# Editing a Minibinder Against a Halobacillus Sporulation Protein

The target is a sporulation protein from Halobacillus.

Target sequence: MINRVLSILKIGTPRVDLVLDTQEIVPGEKLFGAFHLYGGWRTCKIRRLECDLVITNLNEKTQVVEPIKTVLMSQVMKPKERREISFHYCISSNEIPLRSEYRYHLKTRVVFENNVKTFDHDELTVAN

Starting binder: QENFTIKGKDITKDDLYKDLMEVAKERGPDQAIELLKNSNYKYKDVKDIYEKLKKIAEEKKKQ

The predicted pose of the binder on its target:
């Protein structure tokens, strides 16, 4: 019970933070950054990291999800341990529609053993 | 490619199967196949997982 309440408040749980070099991106150019992983209060094991580009159509209230990174791993994180995983992505105007009614964000998920998950969201502004 | 990879040899086959099936369900069987193709696993060791993923991909195309 106490662990469940602490998880709802995100106290002592592992976290992920995608830190981008810029949130304004240019089609055809690489966007660089790093995922910062932070261990919680207990030892945990990373199973996978996933990152998706999410394109929201504000007029139709629909979303398209484009997976851009998936890494399976078996890595133990000690309490309060910190790690980085490099990130890069190149958005292509031929594959991704560029429209004023669209919004773009990155959704990051890290899955640990025992169904422990953590998320991060990053808004993007696409130039042009 | 490096954005779709499997890192390390410490993943048990049971955990690998579980992760790949979850990826296939949530993100698509082609992504799970690409992960396995980019891996250092020998085909003989993961053939059964490969065949399962290919069948899922074929069933998805028929929908």
């Amino acid at each position: 019970m106490i662990n469940r309440v602490l998880s709802i408040l995100k106290i002592g749980t592992p976290r992920v933070d995608l830190v981008l070099d810029t949130q304004e991106i240019v089609p055809g150019e690489k966007l660089f950054g790093a995922f910062h992983l932070y261990g919680g209060w207990r030892t945990c094991k990373i199973r996978r990291l996933e990152c998706d580009l999410v394109i929201t159509n504000l007029n139709e209230k629909t979303q398209v999800v484009e997976p851009i990174k998936t890494v399976l791993m078996s890595q133990v994180m000690k309490p309060k341990e910190r790690r980085e995983i490099s990130f890069h992505y190149c958005i292509s105007s031929n594959e991704i529609p560029l429209r004023s009614e669209y919004r773009y964000h990155l959704k990051t998920r890290v899955v640990f053993e025992n169904n422990v998950k953590t998320f991060d969201h990053d808004e993007l502004t696409v130039a042009n | 490619q490096e954005n779709f990879t499997i890192k390390g040899k410490d993943i048990t086959k049971d955990d690998l199967y579980k992760d790949l099936m979850e990826v296939a369900k949530e993100r698509g069987p082609d992504q799970a196949i690409e992960l396995l193709k980019n891996s250092n696993y020998k085909y003989k060791d993961v053939k059964d997982i490969y065949e399962k993923l290919k069948k899922i991909a074929e069933e998805k195309k028929k929908q």

All structures and effects on binding described here are computed predictions, not measurements.

## Step 1: E2Y and R27S

With E2Y and R27S, the binder is predicted to be far looser than the reference, the best design so far, which is initially the starting binder. The binder's loop residue E2 hydrogen-bonds to target H88, while R27, on its first helix, forms salt bridges with target E50 and D52. The variant cannot be placed reliably. Serine's lack of charge and reach may be responsible, but tyrosine could contribute.

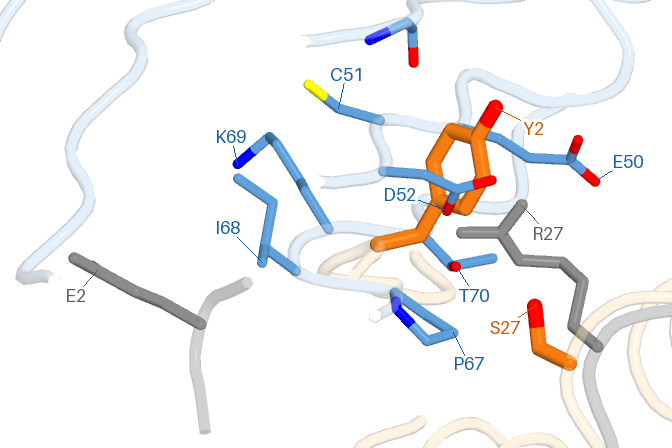
R27S and E2Y are laid onto the reference pose near target E50, D52 and P67 to T70, with old side chains gray, new ones orange and target residues blue. Dashes in these pictures mark polar contacts in a single prediction; the text follows the consensus of the predictions, so the two can differ.

## Step 2: I6K and L16R

Against the target, I6K with L16R makes for a far worse predicted binder. I6, on the binder's strand, rests against target L72, which the binder's helical L16 only grazes. No dependable pose emerges, plausibly because both edits bring positive charge beside a hydrophobic leucine.

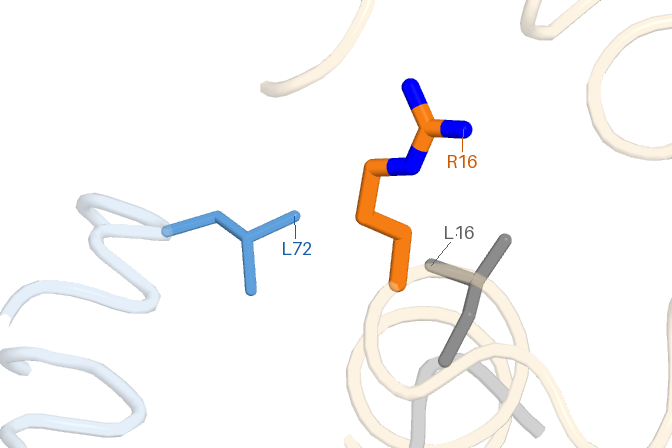
L16R is shown with target L72.

## Step 3: F4Y and E26D

In the F4Y and E26D variant, the modelled interaction is greatly weakened. The binder's strand residue F4 lies across target P67, I68, K69 and T70, whereas tyrosine retains only T70, and binder N3 loses target K69. On the first helix, D26 keeps the salt bridges to target R48 and R109. The added hydroxyl may therefore be the poor fit, though neither edit is isolated.

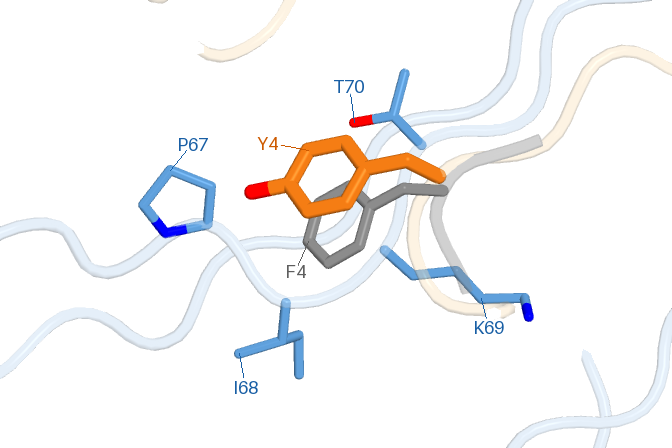
F4Y is shown with target P67, I68, K69 and T70.

## Step 4: N3Q and E26D

N3Q and E26D together sharply lower predicted affinity. The binder's loop residue N3 hydrogen-bonds to target K69 and the backbone of H88. The longer glutamine loses these bonds and leans on target I68, while binder F4 slips off target I68 and K69. Asparagine's length seems to matter, although E26D, despite keeping its salt bridges, is common to this setback and the previous one.

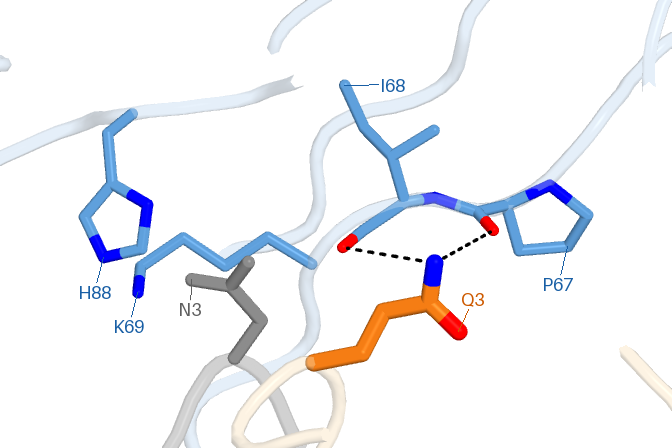
N3Q is shown with target P67, I68, K69 and H88.

## Step 5: D15S and E22H

Following D15S and E22H, the complex is predicted to be far less stable. On the binder's first helix, D15 pairs with target R47 and E22 with target R48. Serine and histidine hardly engage these arginines, and binder E26 also loses its bridge to R48. Removing complementary negative charge is a likely cause.

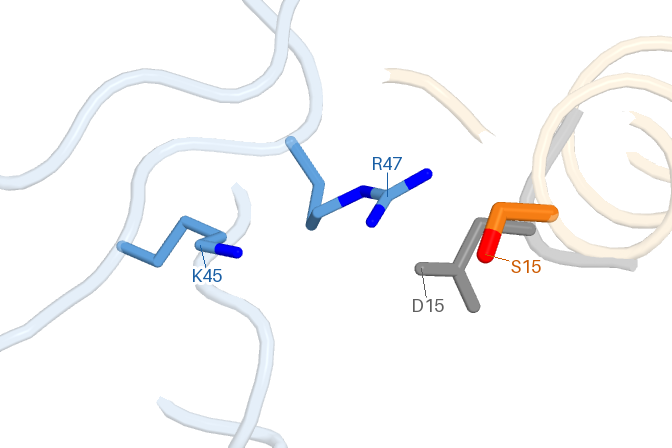
D15S is shown with target K45 and R47.

## Step 6: D10S and E22K

When introduced into this binder, D10S and E22K severely impair predicted binding. The binder's loop residue D10 only skims target S74, but E22K replaces a salt-bridge partner of target R48 with a like charge. Repulsion is a reasonable inference, though the variant's position is too uncertain to show it.

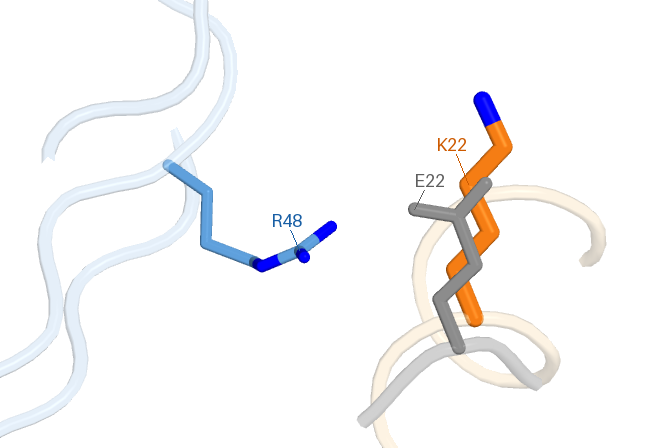
E22K is shown with target R48.

## Step 7: I6P and Q31F

With I6P and Q31F, the binder is expected to be far looser than the reference. Binder I6 sits between T5 and K7, whose backbones pair with the target's strand. Proline lacks an amide hydrogen and may distort this segment. On the binder's second helix, phenylalanine cannot reproduce the hydrogen bond from Q31 to target T70. No reliable pose is found.

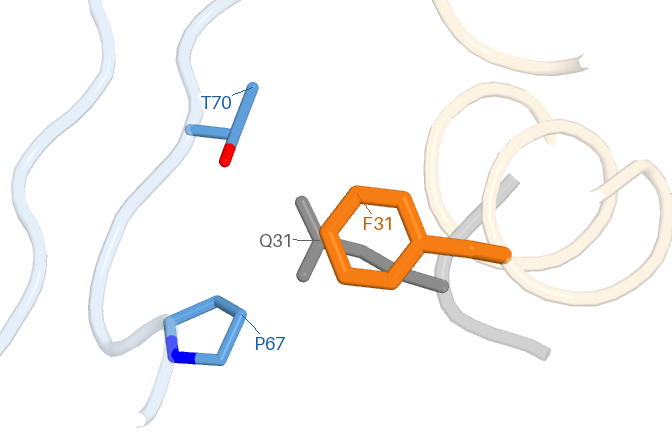
Q31F is shown with target P67 and T70.

## Step 8: E2D and I11S

Against the target, E2D with I11S makes for a worse predicted binder. Binder D2 still hydrogen-bonds to target H88, but serine gives up the packing of loop residue I11 against target M73. Binder D15 also releases target R47, which pairs with binder E22 instead. A hydrophobic side chain at position 11 may help seat this region.

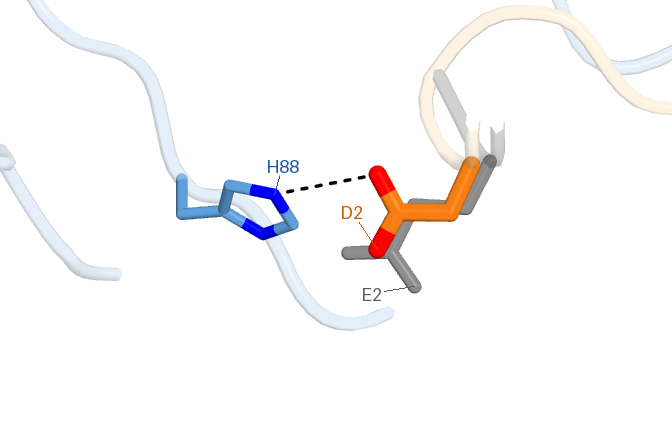
E2D is shown with target H88.

## Step 9: L20G and E26Y

In the L20G and E26Y variant, the computed interaction is much weaker. Glycine removes the binder leucine that meets target L72 and may destabilize the first helix. Tyrosine puts a bulky, neutral ring where E26 bridges target R48 and R109. The variant has no trustworthy pose, and either edit could be responsible.

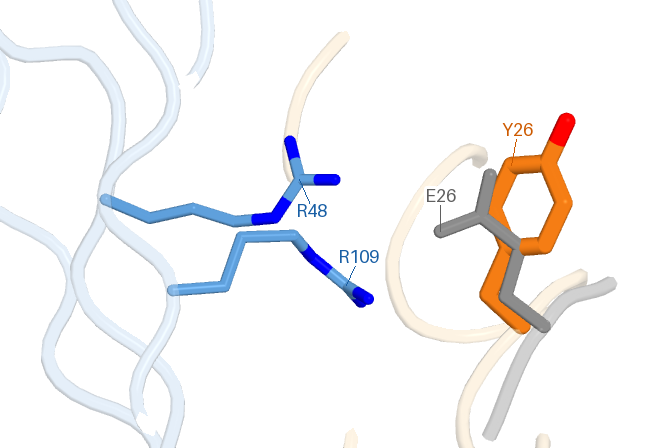
E26Y is shown with target R48 and R109.

## Step 10: I6V and E22M

I6V and E22M together lower predicted affinity. Valine preserves the binder strand's contact with target L72, whereas methionine forfeits the salt bridge to target R48. Binder E2 and N3 also lose their hydrogen bonds to target H88 and K69, respectively. The missing charge looks the likelier cause.

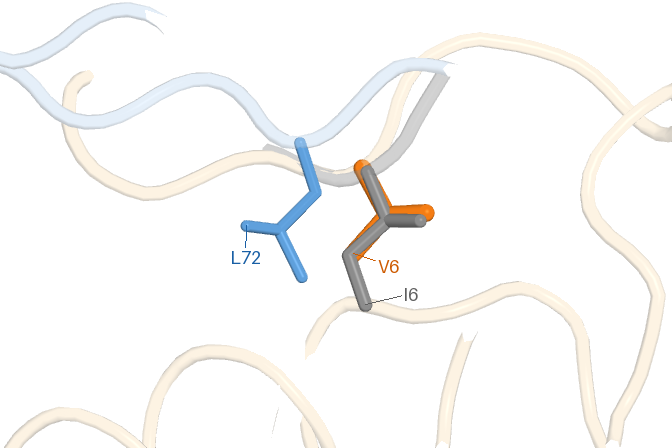
I6V is shown with target L72.

## Step 11: I6P and D15Y

Following I6P and D15Y, the modelled complex is far less stable. Proline again enters the binder's strand beside target L72, and tyrosine removes the charge with which D15 holds target R47. As in step 7, the binder cannot be positioned with confidence, consistent with proline disturbing the strand pairing.

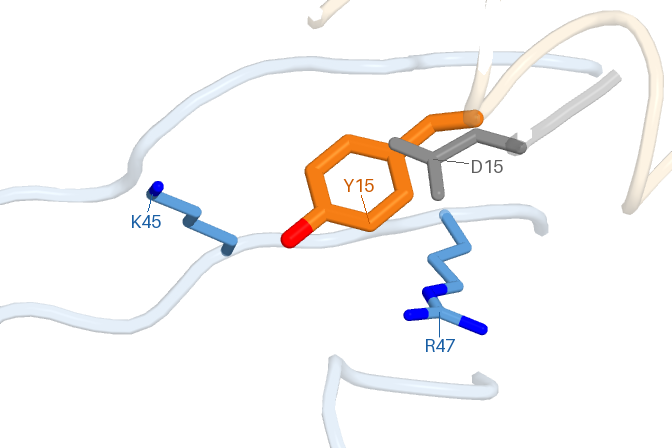
D15Y is shown with target K45 and R47.

## Step 12: I11M and Q31M

When introduced together, I11M and Q31M improve predicted binding, and both are carried into a new reference. Where binder I11 meets only target M73, methionine spreads across L72, M73 and S74. Binder M31 trades a hydrogen bond to target T70 for packing against P67. These flexible, nonpolar side chains appear to outweigh some lost contacts with target R47 and R48, though their separate shares are unknown.

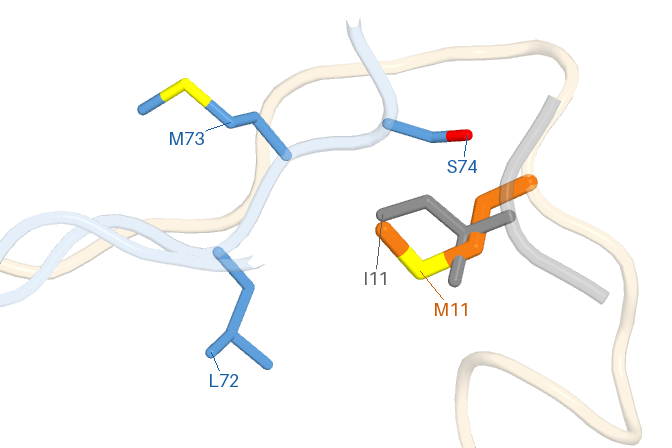
I11M is shown with target L72, M73 and S74.

## Step 13: E22D and R27A

With E22D and R27A, the binder is predicted to be far looser than the new reference. Aspartate keeps the charge facing target R48 but shortens its reach, and alanine cannot bridge to target E50 and D52. As in step 1, a variant lacking binder R27 has no dependable pose, which suggests, without proving, that this arginine matters.

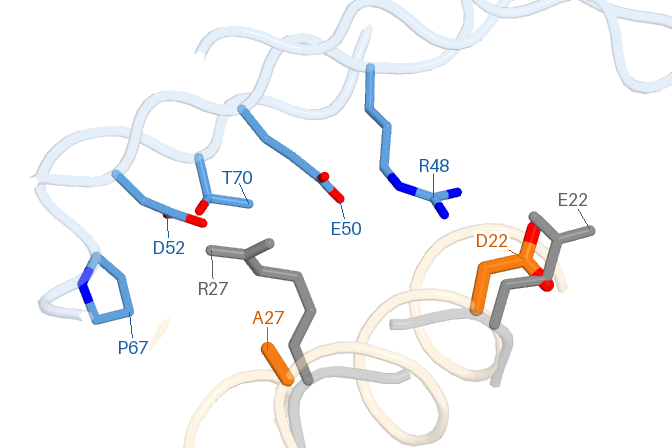
R27A and E22D are laid onto the reference pose near target R48, E50 and D52.

## Step 14: N3P and Y41F

Against the target, N3P with Y41F makes for a far worse predicted binder. Proline keeps the backbone bond to target T70 but loses asparagine's bonds to target K69 and H88. Binder E2 also leaves H88, and binder F4 leaves target I68. Binder position 41, in a loop, has no lasting target contact in either form, so proline is the stronger suspect.

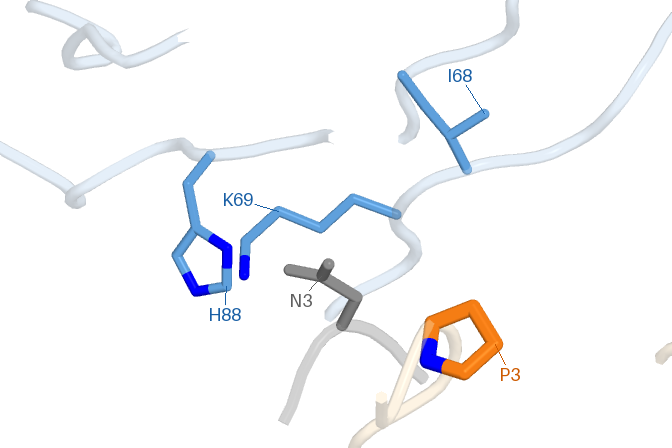
N3P is shown with target I68, K69 and H88.

## Step 15: G8N and Y41F

In the G8N and Y41F variant, the predicted interaction is strengthened, and both edits join the reference. Neither loop position steadily touches the target before or after, so direct contacts do not explain the gain. Elsewhere, binder K7 meets target M73, binder D10 gains a backbone hydrogen bond to target S74, and binder D19 regains a salt bridge to target R48, perhaps through a shift in the loops.

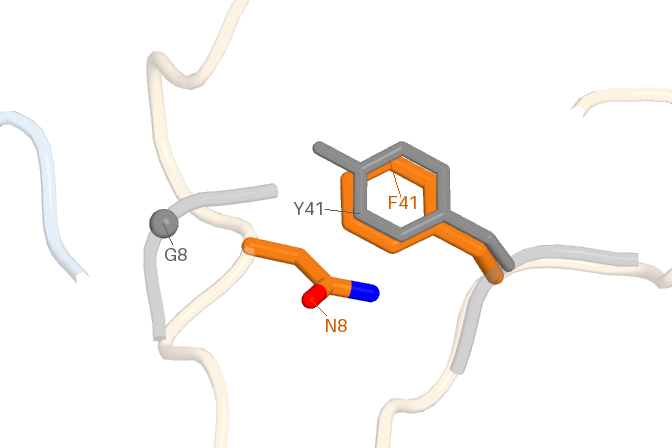
G8N and Y41F are shown, with no target residue near enough to draw.

## Step 16: I6V and D19T

I6V and D19T together raise predicted affinity, and both are carried forward. Valine again maintains contact with target L72. On the binder's first helix, threonine exchanges salt bridges with target R47 and R48 for a hydrogen bond to R47, still touching L72, while binder V23 settles against R48. A neutral, partly nonpolar residue may suit this border between leucine and arginines. The result also points toward E22M as the liability in step 10.

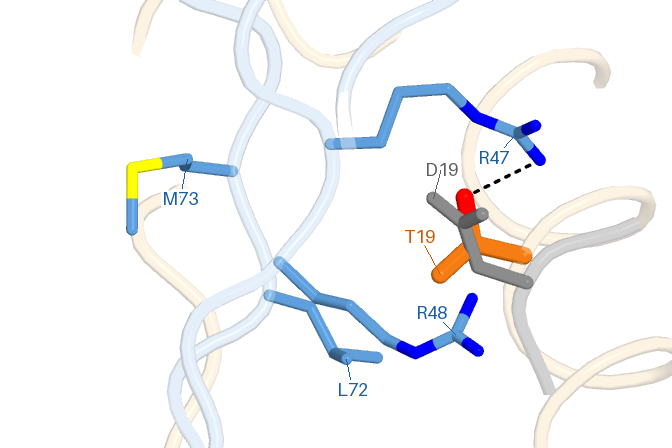
D19T is shown with target R47, R48, L72 and M73.

## Step 17: K7S and E26L

Following K7S and E26L, the complex is predicted to be about equally stable, and the reference stands. In the binder's loop, serine keeps the backbone bond to target L72 and swaps packing on V71 for a hydrogen bond to Q75. Leucine loses the salt bridges to target R48 and R109 but also removes a like charge near target E50. Gains and losses may cancel.

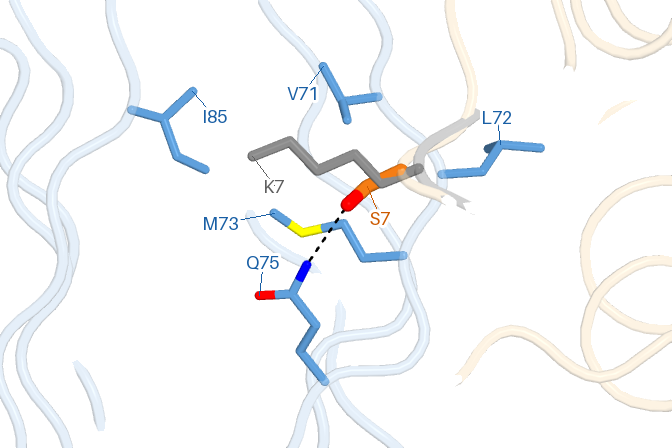
K7S is shown with target V71, L72 and Q75.

## The best design and what the target favors

The best design carries I6V, G8N, I11M, D19T, Q31M and Y41F, and is predicted to bind far better than the start, with a confidently modelled interface.

Final binder: QENFTVKNKDMTKDDLYKTLMEVAKERGPDMAIELLKNSNFKYKDVKDIYEKLKKIAEEKKKQ

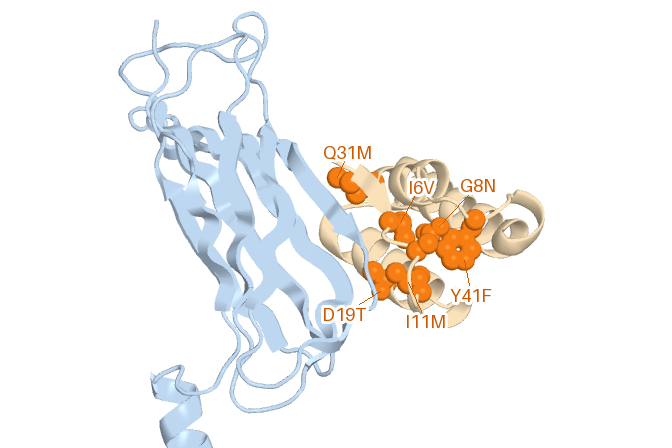
The final complex is shown with the target pale blue, the binder pale orange and side chains that differ from the start as orange spheres.

Because every edit comes paired, preferences at single positions remain inferences. The predictions favor a binder strand whose backbone pairs with target T70 and L72, with asparagine at position 3 reaching target K69 and H88 and phenylalanine at 4 covering target P67 to T70. They favor nonpolar side chains around target L72, supplied by binder V6, M11, L20 and L35, with threonine at 19 alongside and methionine at 31 against target P67.

Along the binder's first helix, they favor acids at 15 and 22 facing target K45, R47 and R48, and arginine at 27 facing target E50 and D52. The acids at 19 and 26 appear replaceable, though not necessarily by any residue. The changes to avoid in the binder are proline at 3 or 6, positive charge at 6 or 16, loss of hydrophobic bulk at 11 or 20, and removal or reversal of the charges at 15, 22 and 27.